# Varying an antibody against a bacterial metallothionein

Our target was a bacterial metallothionein, a small, cysteine-rich protein. The site spanned a short stretch of strand and several surrounding loops.

The target sequence: MDNIELESELTCPECGHQVVETMPVDRCQFYYECEGCGALLRPKPGDCCVFCSFGTVPCPPIQQARAEGREGGCCS

The starting antibody Fv: VH: QVQLVQSGAEVKKPGASVKVSCKAFGYIFTWYPMHWVRQAPGQGLEWVGWINPMGGLTNYAQKFQGRVTMTRDTSISTAYMELSRLRSDDTAVYYCAREDGDEPYNLAMGYWGQGTMVTVSS VL: DIQMTQSPSSVSASVGDRVTIACRASQSIRNYLNWYQQRPGKAPQLLIYAASTLESGVPSRFSGSGSGTDFTLTINSLQPEDFATYYCQQSASIRATFGGGTKLEIK

Computed backbone of the complex, before any changes:
């Protein structure tokens, strides 16, 4: 519980815009619209959320899965 | 190499349902979203919807909300599209298409199945 | 949803000609515009993504331009295999939409 980080700095792969976001605790965010350039982002292949791909920490569901020793968990 | 192989042609009566399958080869199925696009005879392409095989999240075109269900079976790398309450104007070739995936913001449809003809007639 | 309008709906041309096909979006889609070629009886094939980037293996006689709402596909020196139907498609929103298509026929 105290090991789950809720904030992640997202860096847009198209324009480089950076913003700290408070991540959803109970789901993986698949689409994200960049506040700097308006690009509609999806995760890199193999990632389940934009924070896993472009953030400083992965989304909370993935952090929880890793803390519990599970692999490849993705929110639906 | 990437290949999408769809189920065979279907003939249905109005009011029935159809379920088309799309089996993926040559890549990790759960890594790339799958689109469904249809084309009525002599007509243009029409986007039906999209499924993320990782987790099963879906998005449908507004005109198909309530009639289409997209699912997948990750154990056999297969996506499905089911269309219910069929009408004669649902007669079309139905394609599955995978996102291109070369760049993080490239959401174009780079790989296409061969198409499945669905005919709805009384 | 974002509407995509293609013009013309059809064009007749000869081998060696230069052809230009237009696509207009109902709102700005920046450069998130893709072009597809569909030969008769075949599935569509991606030609161009991000308005102007050629997909691997696409001949250099194809080019795309535009941004915002107005986009153009240009085919220089048409070849016999280029007689097909061309579609634009926006990927700026979660719900993709296609243009109505442009059929390129031999004169």
């Amino acid at each position: 519980m105290d090991n789950i980080e809720l904030e992640s700095e997202l860096t847009c792969p198209e324009c480089g815009h950076q913003v700290v976001e408070t991540m959803p605790v109970d789901r993986c965010q698949f689409y994200y619209e960049c506040e700097g350039c308006g690009a509609l982002l999806r995760p890199k292949p193999g990632d389940c959320c934009v924070f896993c791909s472009f953030g400083t920490v992965p989304c909370p569901p993935i952090q929880q899965a890793r803390a519990e020793g599970r692999e490849g968990g993705c929110c639906s | 190499q990437v290949q999408l192989v769809q189920s065979g042609a279907e003939v249905k009566k109005p009011g029935a349902s159809v379920k088309v399958s799309c089996k993926a080869f040559g890549y990790i199925f759960t890594w790339y979203p799958m689109h469904w696009v249809r084309q009525a005879p002599g007509q243009g392409l029409e986007w039906v919807g999209w499924i993320n095989p990782m987790g099963g999240l879906t998005n449908y075109a507004q005109k198909f909300q309530g009639r289409v269900t997209m699912t997948r079976d990750t154990s056999i790398s297969t996506a499905y599209m089911e269309l219910s309450r069929l009408r004669s104007d649902d007669t079309a070739v139905y394609y599955c298409a995978r996102e291109d995936g070369d760049e993080p913001y490239n959401l174009a449809m780079g790989y296409w199945g061969q198409g499945t003809m669905v005919t709805v007639s009384s | 949803d974002i509407q995509m309008t293609q013009s013309p709906s059809s064009v007749s041309a000869s081998v060696g000609d230069r052809v230009t096909i237009a696509c207009r979006a109902s709102q700005s889609i920046r450069n998130y515009l893709n072009w597809y070629q569909q030969r008769p009886g075949k599935a569509p094939q991606l030609l161009i993504y991000a308005a102007s980037t050629l997909e691997s293996g696409v001949p250099s006689r194809f080019s795309g331009s535009g941004s915002g709402t107005d986009f153009t596909l240009t085919i220089n020196s048409l070849q016999p295999e280029d007689f097909a139907t061309y579609y634009c498609q926006q990927s700026a929103s979660i719900r993709a939409t296609f243009g109505g298509g442009t059929k390129l026929e031999i004169k």

Nobody measured binding here; every structure and outcome came from a computational prediction. Numbering ran sequentially along each chain, and antibody residues are labelled heavy or light.

At the start, heavy Glu99 formed a salt bridge with target Arg42. Heavy-chain loops also met target Phe30, Pro45 and Glu14, while the light chain lay along target Cys37, Ala39 and Leu40.

## Valine at heavy 33, phenylalanine at heavy 105

With valine in place of heavy Pro33 and phenylalanine in place of heavy Tyr105, the first mutant ranked better than the start. Valine lay against target Phe30 as proline had, and the ring at heavy 105 still met target Glu14 without its hydroxyl. These contacts did not reveal which mutation helped. Both were carried forward in the current lead.

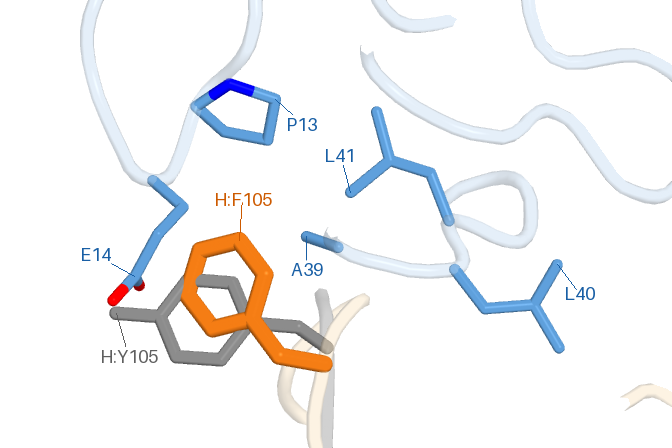
Phenylalanine (orange) in place of heavy Tyr105 (gray), with target Pro13, Glu14 and Leu41 among the residues in blue. Throughout, dashed lines are the polar contacts of just the one model drawn; a bond that most other predictions lack is treated as absent in the text.

## Histidine at heavy 104

Histidine in place of heavy Pro104 ranked worse than the current lead. Proline had rested on target Pro13 and Phe54, whereas histidine found no lasting partner. Proline also restricts the backbone, so it may have helped shape this CDR-H3 loop.

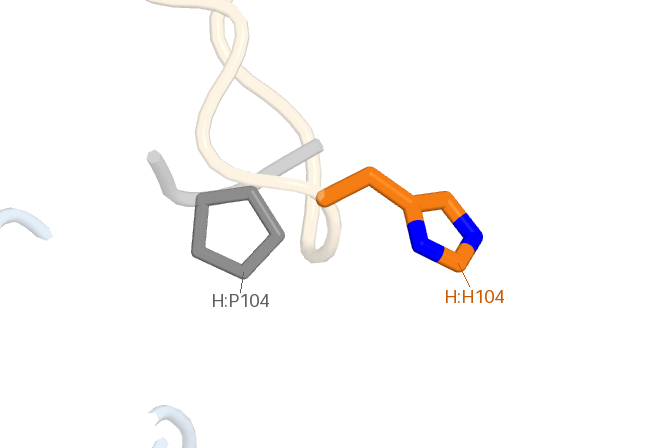
Histidine in place of heavy Pro104, with the old binder laid onto the new pose.

## Threonine at heavy 32

The mutant with threonine in place of heavy Tyr32 ranked far worse. Tyrosine had pressed against target Pro45, and threonine kept no consistent contact. Aromatic rings pair well with proline, and threonine was probably too short to substitute.

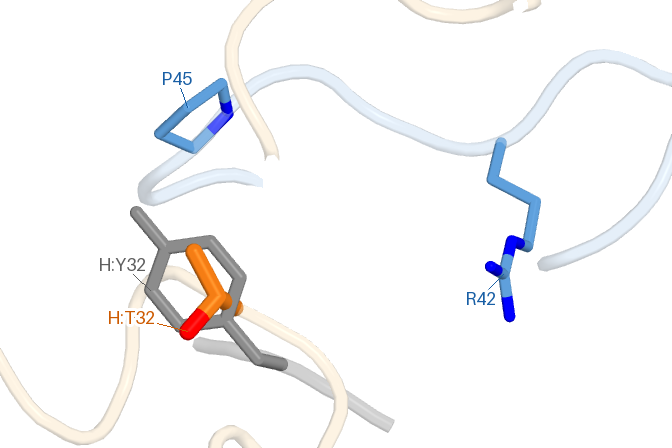
Threonine in place of heavy Tyr32, with target Arg42 and Pro45.

## Aspartate at heavy 99, methionine at light 32

Aspartate in place of heavy Glu99, together with methionine in place of light Tyr32, ranked far worse. In the current lead, the glutamate paired with target Arg42 and the tyrosine covered target Ala39. The mutant could not be placed reliably on the target. Aspartate kept the charge but may have lacked the reach, although losing the ring could also have been responsible.

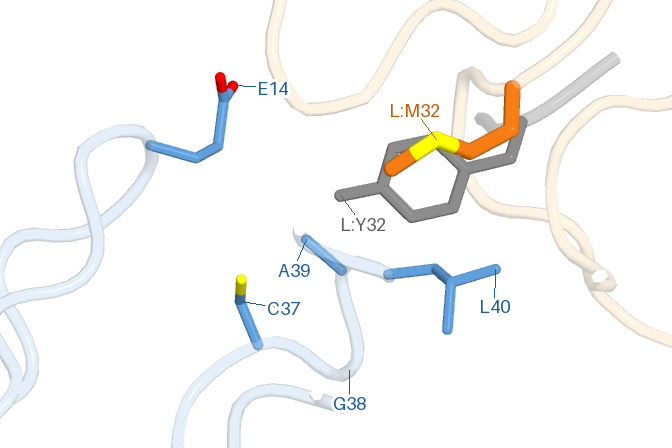
Methionine in place of light Tyr32, with target Glu14, Gly38 and Ala39.

## Asparagine at heavy 101, proline at light 92

Next came asparagine in place of heavy Gly101 and proline in place of light Ala92, and the pair ranked worse. Glycine had only brushed target Arg42 and Pro45; asparagine lay against Pro45 and hydrogen-bonded to the backbone of target Pro43. Light 92 grazed target Leu40 either way. Elsewhere, heavy Trp31 lost its backbone hydrogen bond to Arg42, but the mixed changes singled out neither mutation.

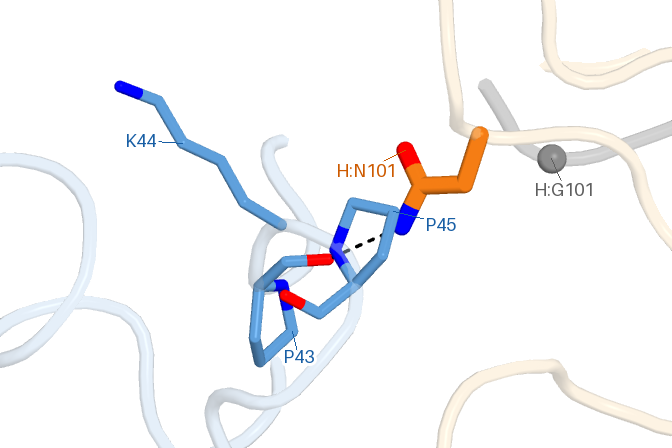
Asparagine in place of heavy Gly101, with target Pro43, Lys44 and Pro45.

## Arginine at heavy 54, valine at heavy 104

Given arginine in place of heavy Met54 and valine in place of heavy Pro104, the antibody ranked far worse. Methionine had nestled against target Gly46 and Cys48, and proline against target Pro13 and Phe54. No trustworthy arrangement emerged for the mutant. A charge on methionine's patch or a looser CDR-H3 might have been the cause.

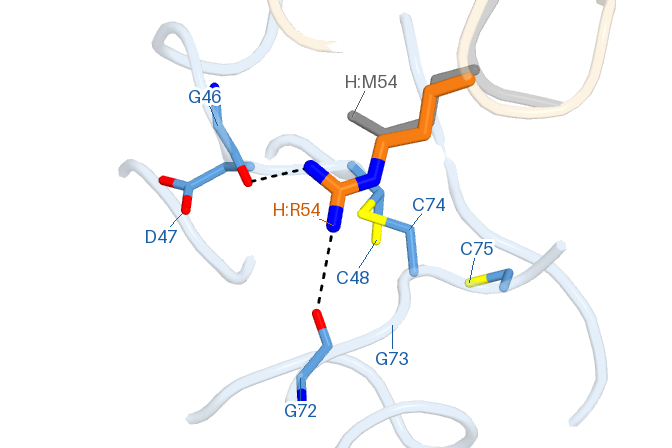
Arginine in place of heavy Met54, with target Gly46, Asp47, Cys48 and Cys74.

## Phenylalanine at heavy 107, leucine at heavy 109

Phenylalanine in place of heavy Leu107 and leucine in place of heavy Met109 left the ranking about the same. Heavy Leu107 had touched both target Leu40 and Arg42, and the ring kept only Arg42. Heavy 109 had no regular target partner before or after. The current lead stayed as it was.

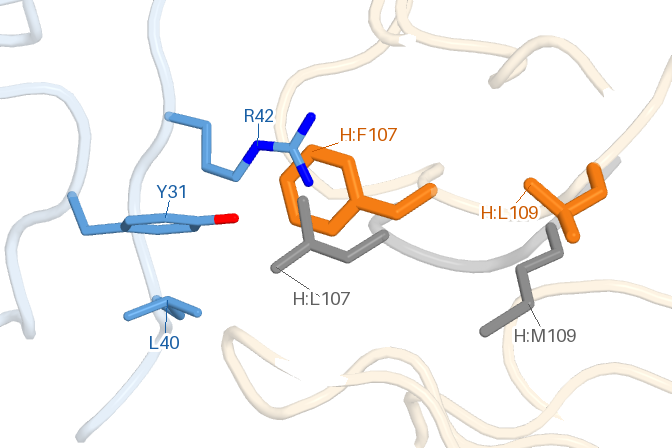
Phenylalanine in place of heavy Leu107 and leucine in place of heavy Met109, with target Tyr31, Leu40 and Arg42.

## Isoleucine at heavy 55, glutamate at heavy 101

A mutant carrying isoleucine in place of heavy Gly55 and glutamate in place of heavy Gly101 ranked worse. Isoleucine, like glycine, merely skimmed the target's tail around Cys75, and glutamate lost the faint contacts with target Arg42 and Pro45. Such small shifts did little to explain the result.

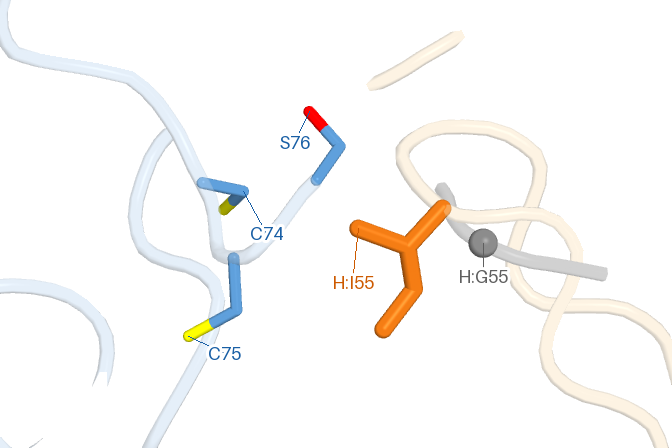
Isoleucine in place of heavy Gly55, with target Cys74, Cys75 and Ser76.

## Tyrosine at heavy 107, arginine at light 93

Tyrosine in place of heavy Leu107, with arginine in place of light Ser93, ranked about level with the current lead and was not kept. Again the ring retained target Arg42 and gave up target Leu40. The new arginine stayed at the fringe near Leu40, much as serine had.

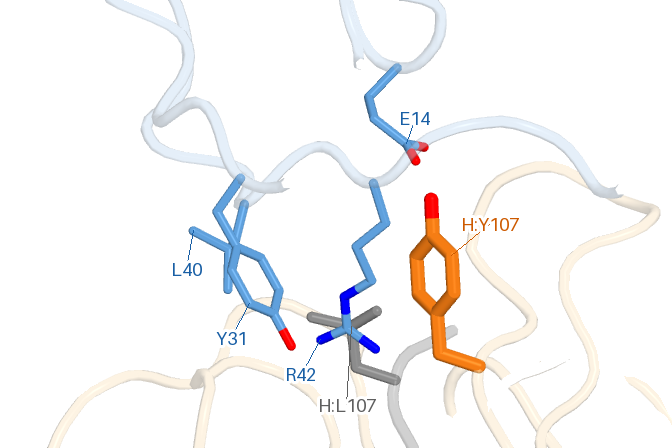
Tyrosine in place of heavy Leu107, with target Glu14, Tyr31, Leu40 and Arg42.

## Methionine at heavy 101, tyrosine at heavy 105

With methionine in place of heavy Gly101 and tyrosine in place of heavy Phe105, the design ranked better. Methionine settled against target Arg42 and Pro45, which glycine had hardly reached, plausibly filling space with a flexible, nonpolar chain. The restored tyrosine kept target Glu14 and added target Pro13 and Leu41. Neither mutation could be credited alone.

Notice that heavy Pro104 lost its contacts with target Pro13 and Phe54 here, hinting that its value lay more in loop shape. This mutant became the current lead, with heavy Val33 retained.

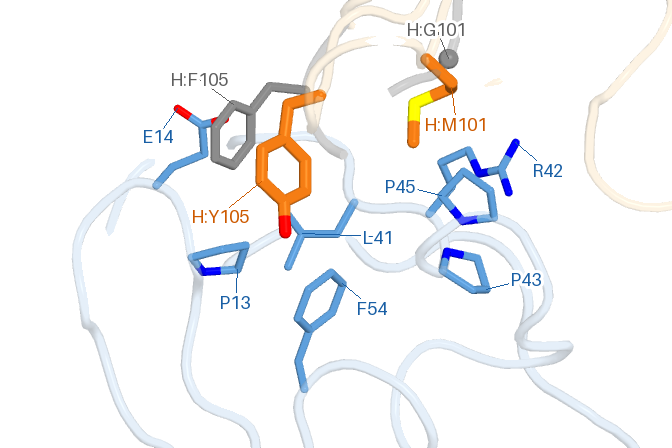
Tyrosine in place of heavy Phe105 and methionine in place of heavy Gly101, with target Pro13, Glu14, Leu41, Arg42 and Pro45.

## Glycine at heavy 101, tyrosine at heavy 107

Glycine in place of heavy Met101, combined with tyrosine in place of heavy Leu107, ranked far worse. Methionine's packing shrank to a faint touch on target Pro45. Tyrosine gained a hydrogen bond to the backbone of target Arg42 but lost target Leu40. Since this tyrosine had been tolerated earlier, the missing methionine was the likelier cause, though the backgrounds differed.

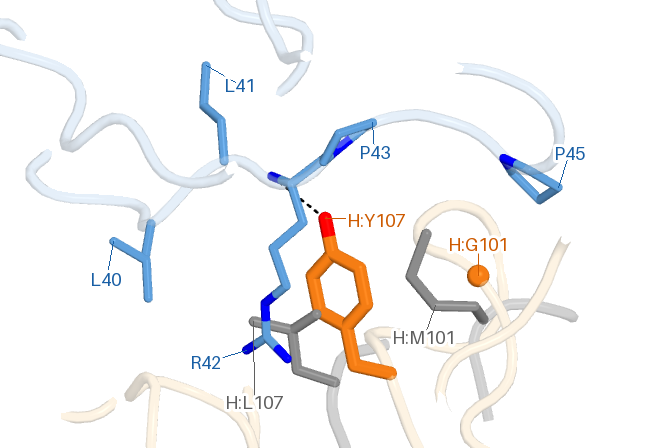
Tyrosine in place of heavy Leu107 and glycine in place of heavy Met101, with target Leu40, Arg42 and Pro45.

## Methionine at light 93

On its own, methionine in place of light Ser93 ranked worse. Both side chains only grazed target Leu40, so the contacts offered no explanation.

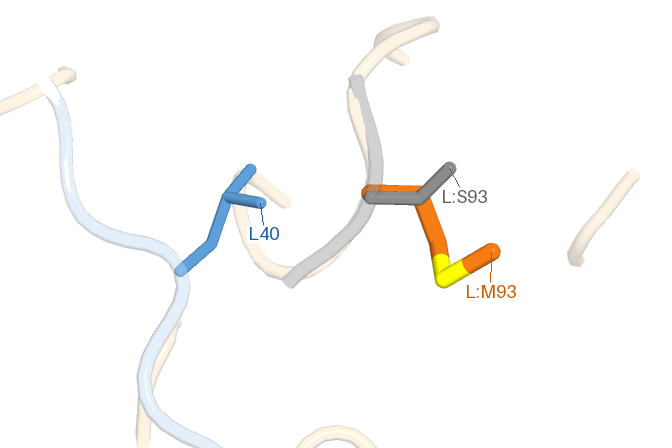
Methionine in place of light Ser93, with target Leu40.

## Tryptophan at heavy 101 and 105

Tryptophan in place of both heavy Met101 and heavy Tyr105 gave a mutant that ranked far worse. At heavy 101, the ring left target Arg42, spread over target Pro43, Lys44, Pro45 and Phe54, and hydrogen-bonded to the Pro43 backbone. At heavy 105, it kept tyrosine's partners and added a hydrogen bond to target Glu14. But heavy Trp31 lost its bond to Arg42 and heavy Leu107 left target Leu40, so the added bulk may have displaced its neighbours.

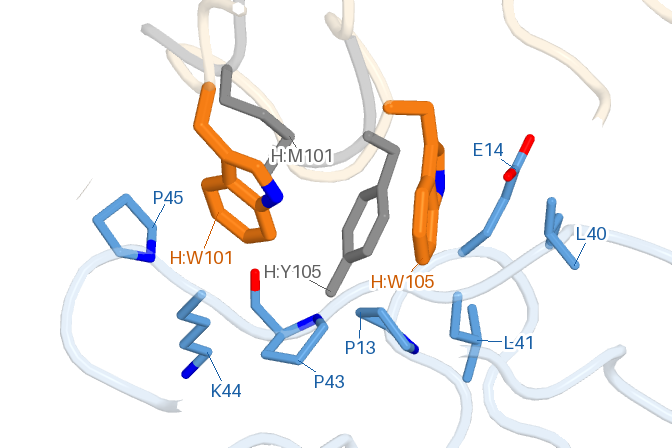
Tryptophan in place of heavy Tyr105 and Met101, with target Pro13, Glu14, Pro43, Lys44 and Pro45.

## Tyrosine at heavy 99, tryptophan at light 93

The pairing of tyrosine in place of heavy Glu99 and tryptophan in place of light Ser93 ranked far worse. There was no dependable complex from which to read contacts. Tyrosine could not replace the salt bridge to target Arg42, a likely cost, though bulk at light 93, near target Leu40, may have contributed.

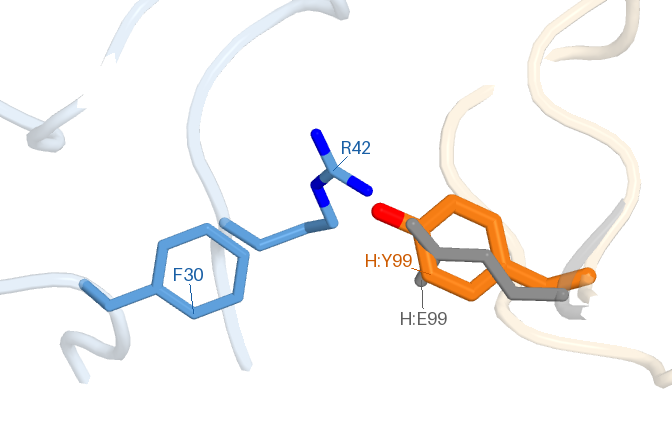
Tyrosine in place of heavy Glu99, laid onto the earlier design's pose, with target Phe30 and Arg42.

## Isoleucine at heavy 99, glycine at light 32

With isoleucine in place of heavy Glu99 and glycine in place of light Tyr32, the mutant ranked far worse. The charge facing target Arg42 and the ring over target Ala39 were both gone, and the antibody's placement became uncertain. Every replacement of heavy Glu99 ended this way, but each came with a second mutation.

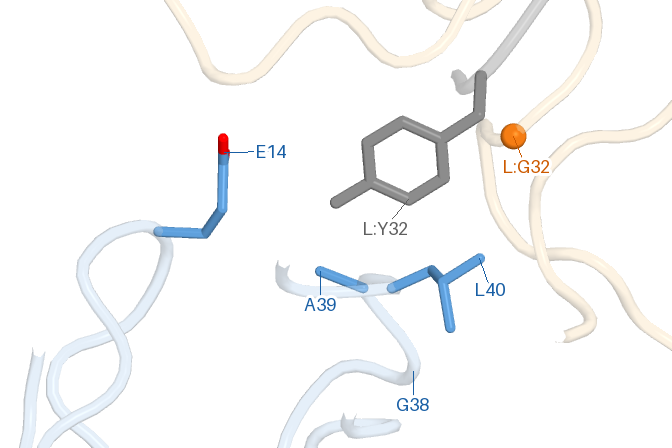
Glycine in place of light Tyr32, with target Glu14, Gly38, Ala39 and Leu40.

## Leucine at heavy 101, phenylalanine at heavy 107

Leucine in place of heavy Met101 and phenylalanine in place of heavy Leu107 together ranked worse. The new leucine kept target Pro45 but traded target Arg42 for Lys44, while phenylalanine again missed target Leu40. Target Phe30 also changed partners, from heavy Val33 and Asn52 to heavy Trp50 and Leu57. Perhaps branched leucine could not follow methionine's path, although it was not tested alone.

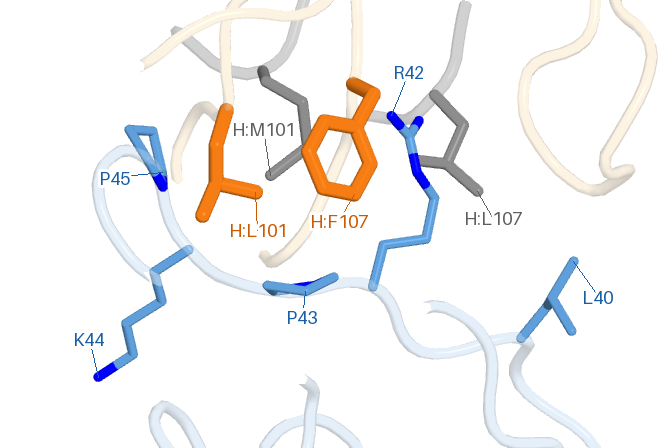
Leucine in place of heavy Met101 and phenylalanine in place of heavy Leu107, with target Leu40, Arg42, Lys44 and Pro45.

## Leucine at heavy 50

Leucine in place of heavy Trp50 ranked better and joined the current lead. Tryptophan had leaned on target Tyr31, which leucine scarcely reached, and light Tyr32 gained contact with target Gly38. The smaller side chain may have let the target settle closer to the light chain.

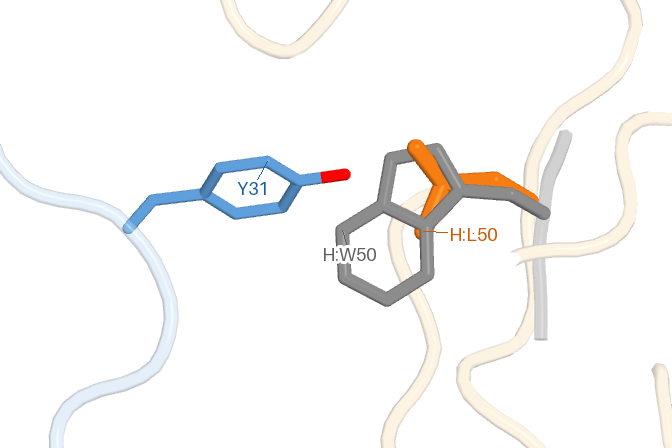
Leucine in place of heavy Trp50, with target Tyr31.

## Heavy Val33, Leu50 and Met101 together

The best design overall carried valine in place of heavy Pro33, leucine in place of heavy Trp50 and methionine in place of heavy Gly101. It ranked far better than the start, and its interface was predicted with confidence.

Its sequence: VH: QVQLVQSGAEVKKPGASVKVSCKAFGYIFTWYVMHWVRQAPGQGLEWVGLINPMGGLTNYAQKFQGRVTMTRDTSISTAYMELSRLRSDDTAVYYCAREDMDEPYNLAMGYWGQGTMVTVSS VL: DIQMTQSPSSVSASVGDRVTIACRASQSIRNYLNWYQQRPGKAPQLLIYAASTLESGVPSRFSGSGSGTDFTLTINSLQPEDFATYYCQQSASIRATFGGGTKLEIK

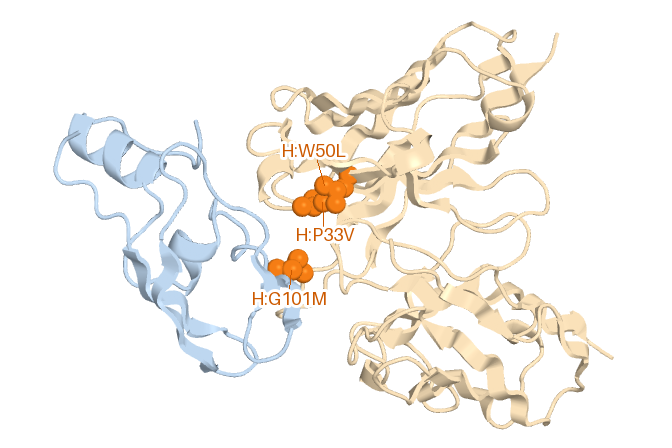
The whole final complex, with the target pale blue, the binder pale orange and the side chains that differ from the start as orange spheres.

So what did this target want? The predictions favored surrounding target Arg42, with glutamate at heavy 99 for its charge, flexible methionine at heavy 101 reaching across to target Pro45, and leucine at heavy 107 bridging to target Leu40. Rings at heavy 107 were at best neutral. Most of this evidence came from paired mutations.

They also favored tyrosine at heavy 32 against target Pro45, at light 32 against target Ala39, and, alongside heavy Met101, at heavy 105 against target Pro13, Glu14 and Leu41. Moderate nonpolar side chains suited heavy 33 and 50, near target Phe30 and Tyr31, and the best design kept heavy Trp31 and Met54 by target Gly46, along with heavy Pro104.

The predictions argued against shortening or neutralizing heavy Glu99, removing the ring at position 32 of either chain, putting tryptophans at both heavy 101 and 105, or placing large hydrophobic residues at light 93. Here, they seemed to reward the fit of a side chain more than its size or an extra hydrogen bond.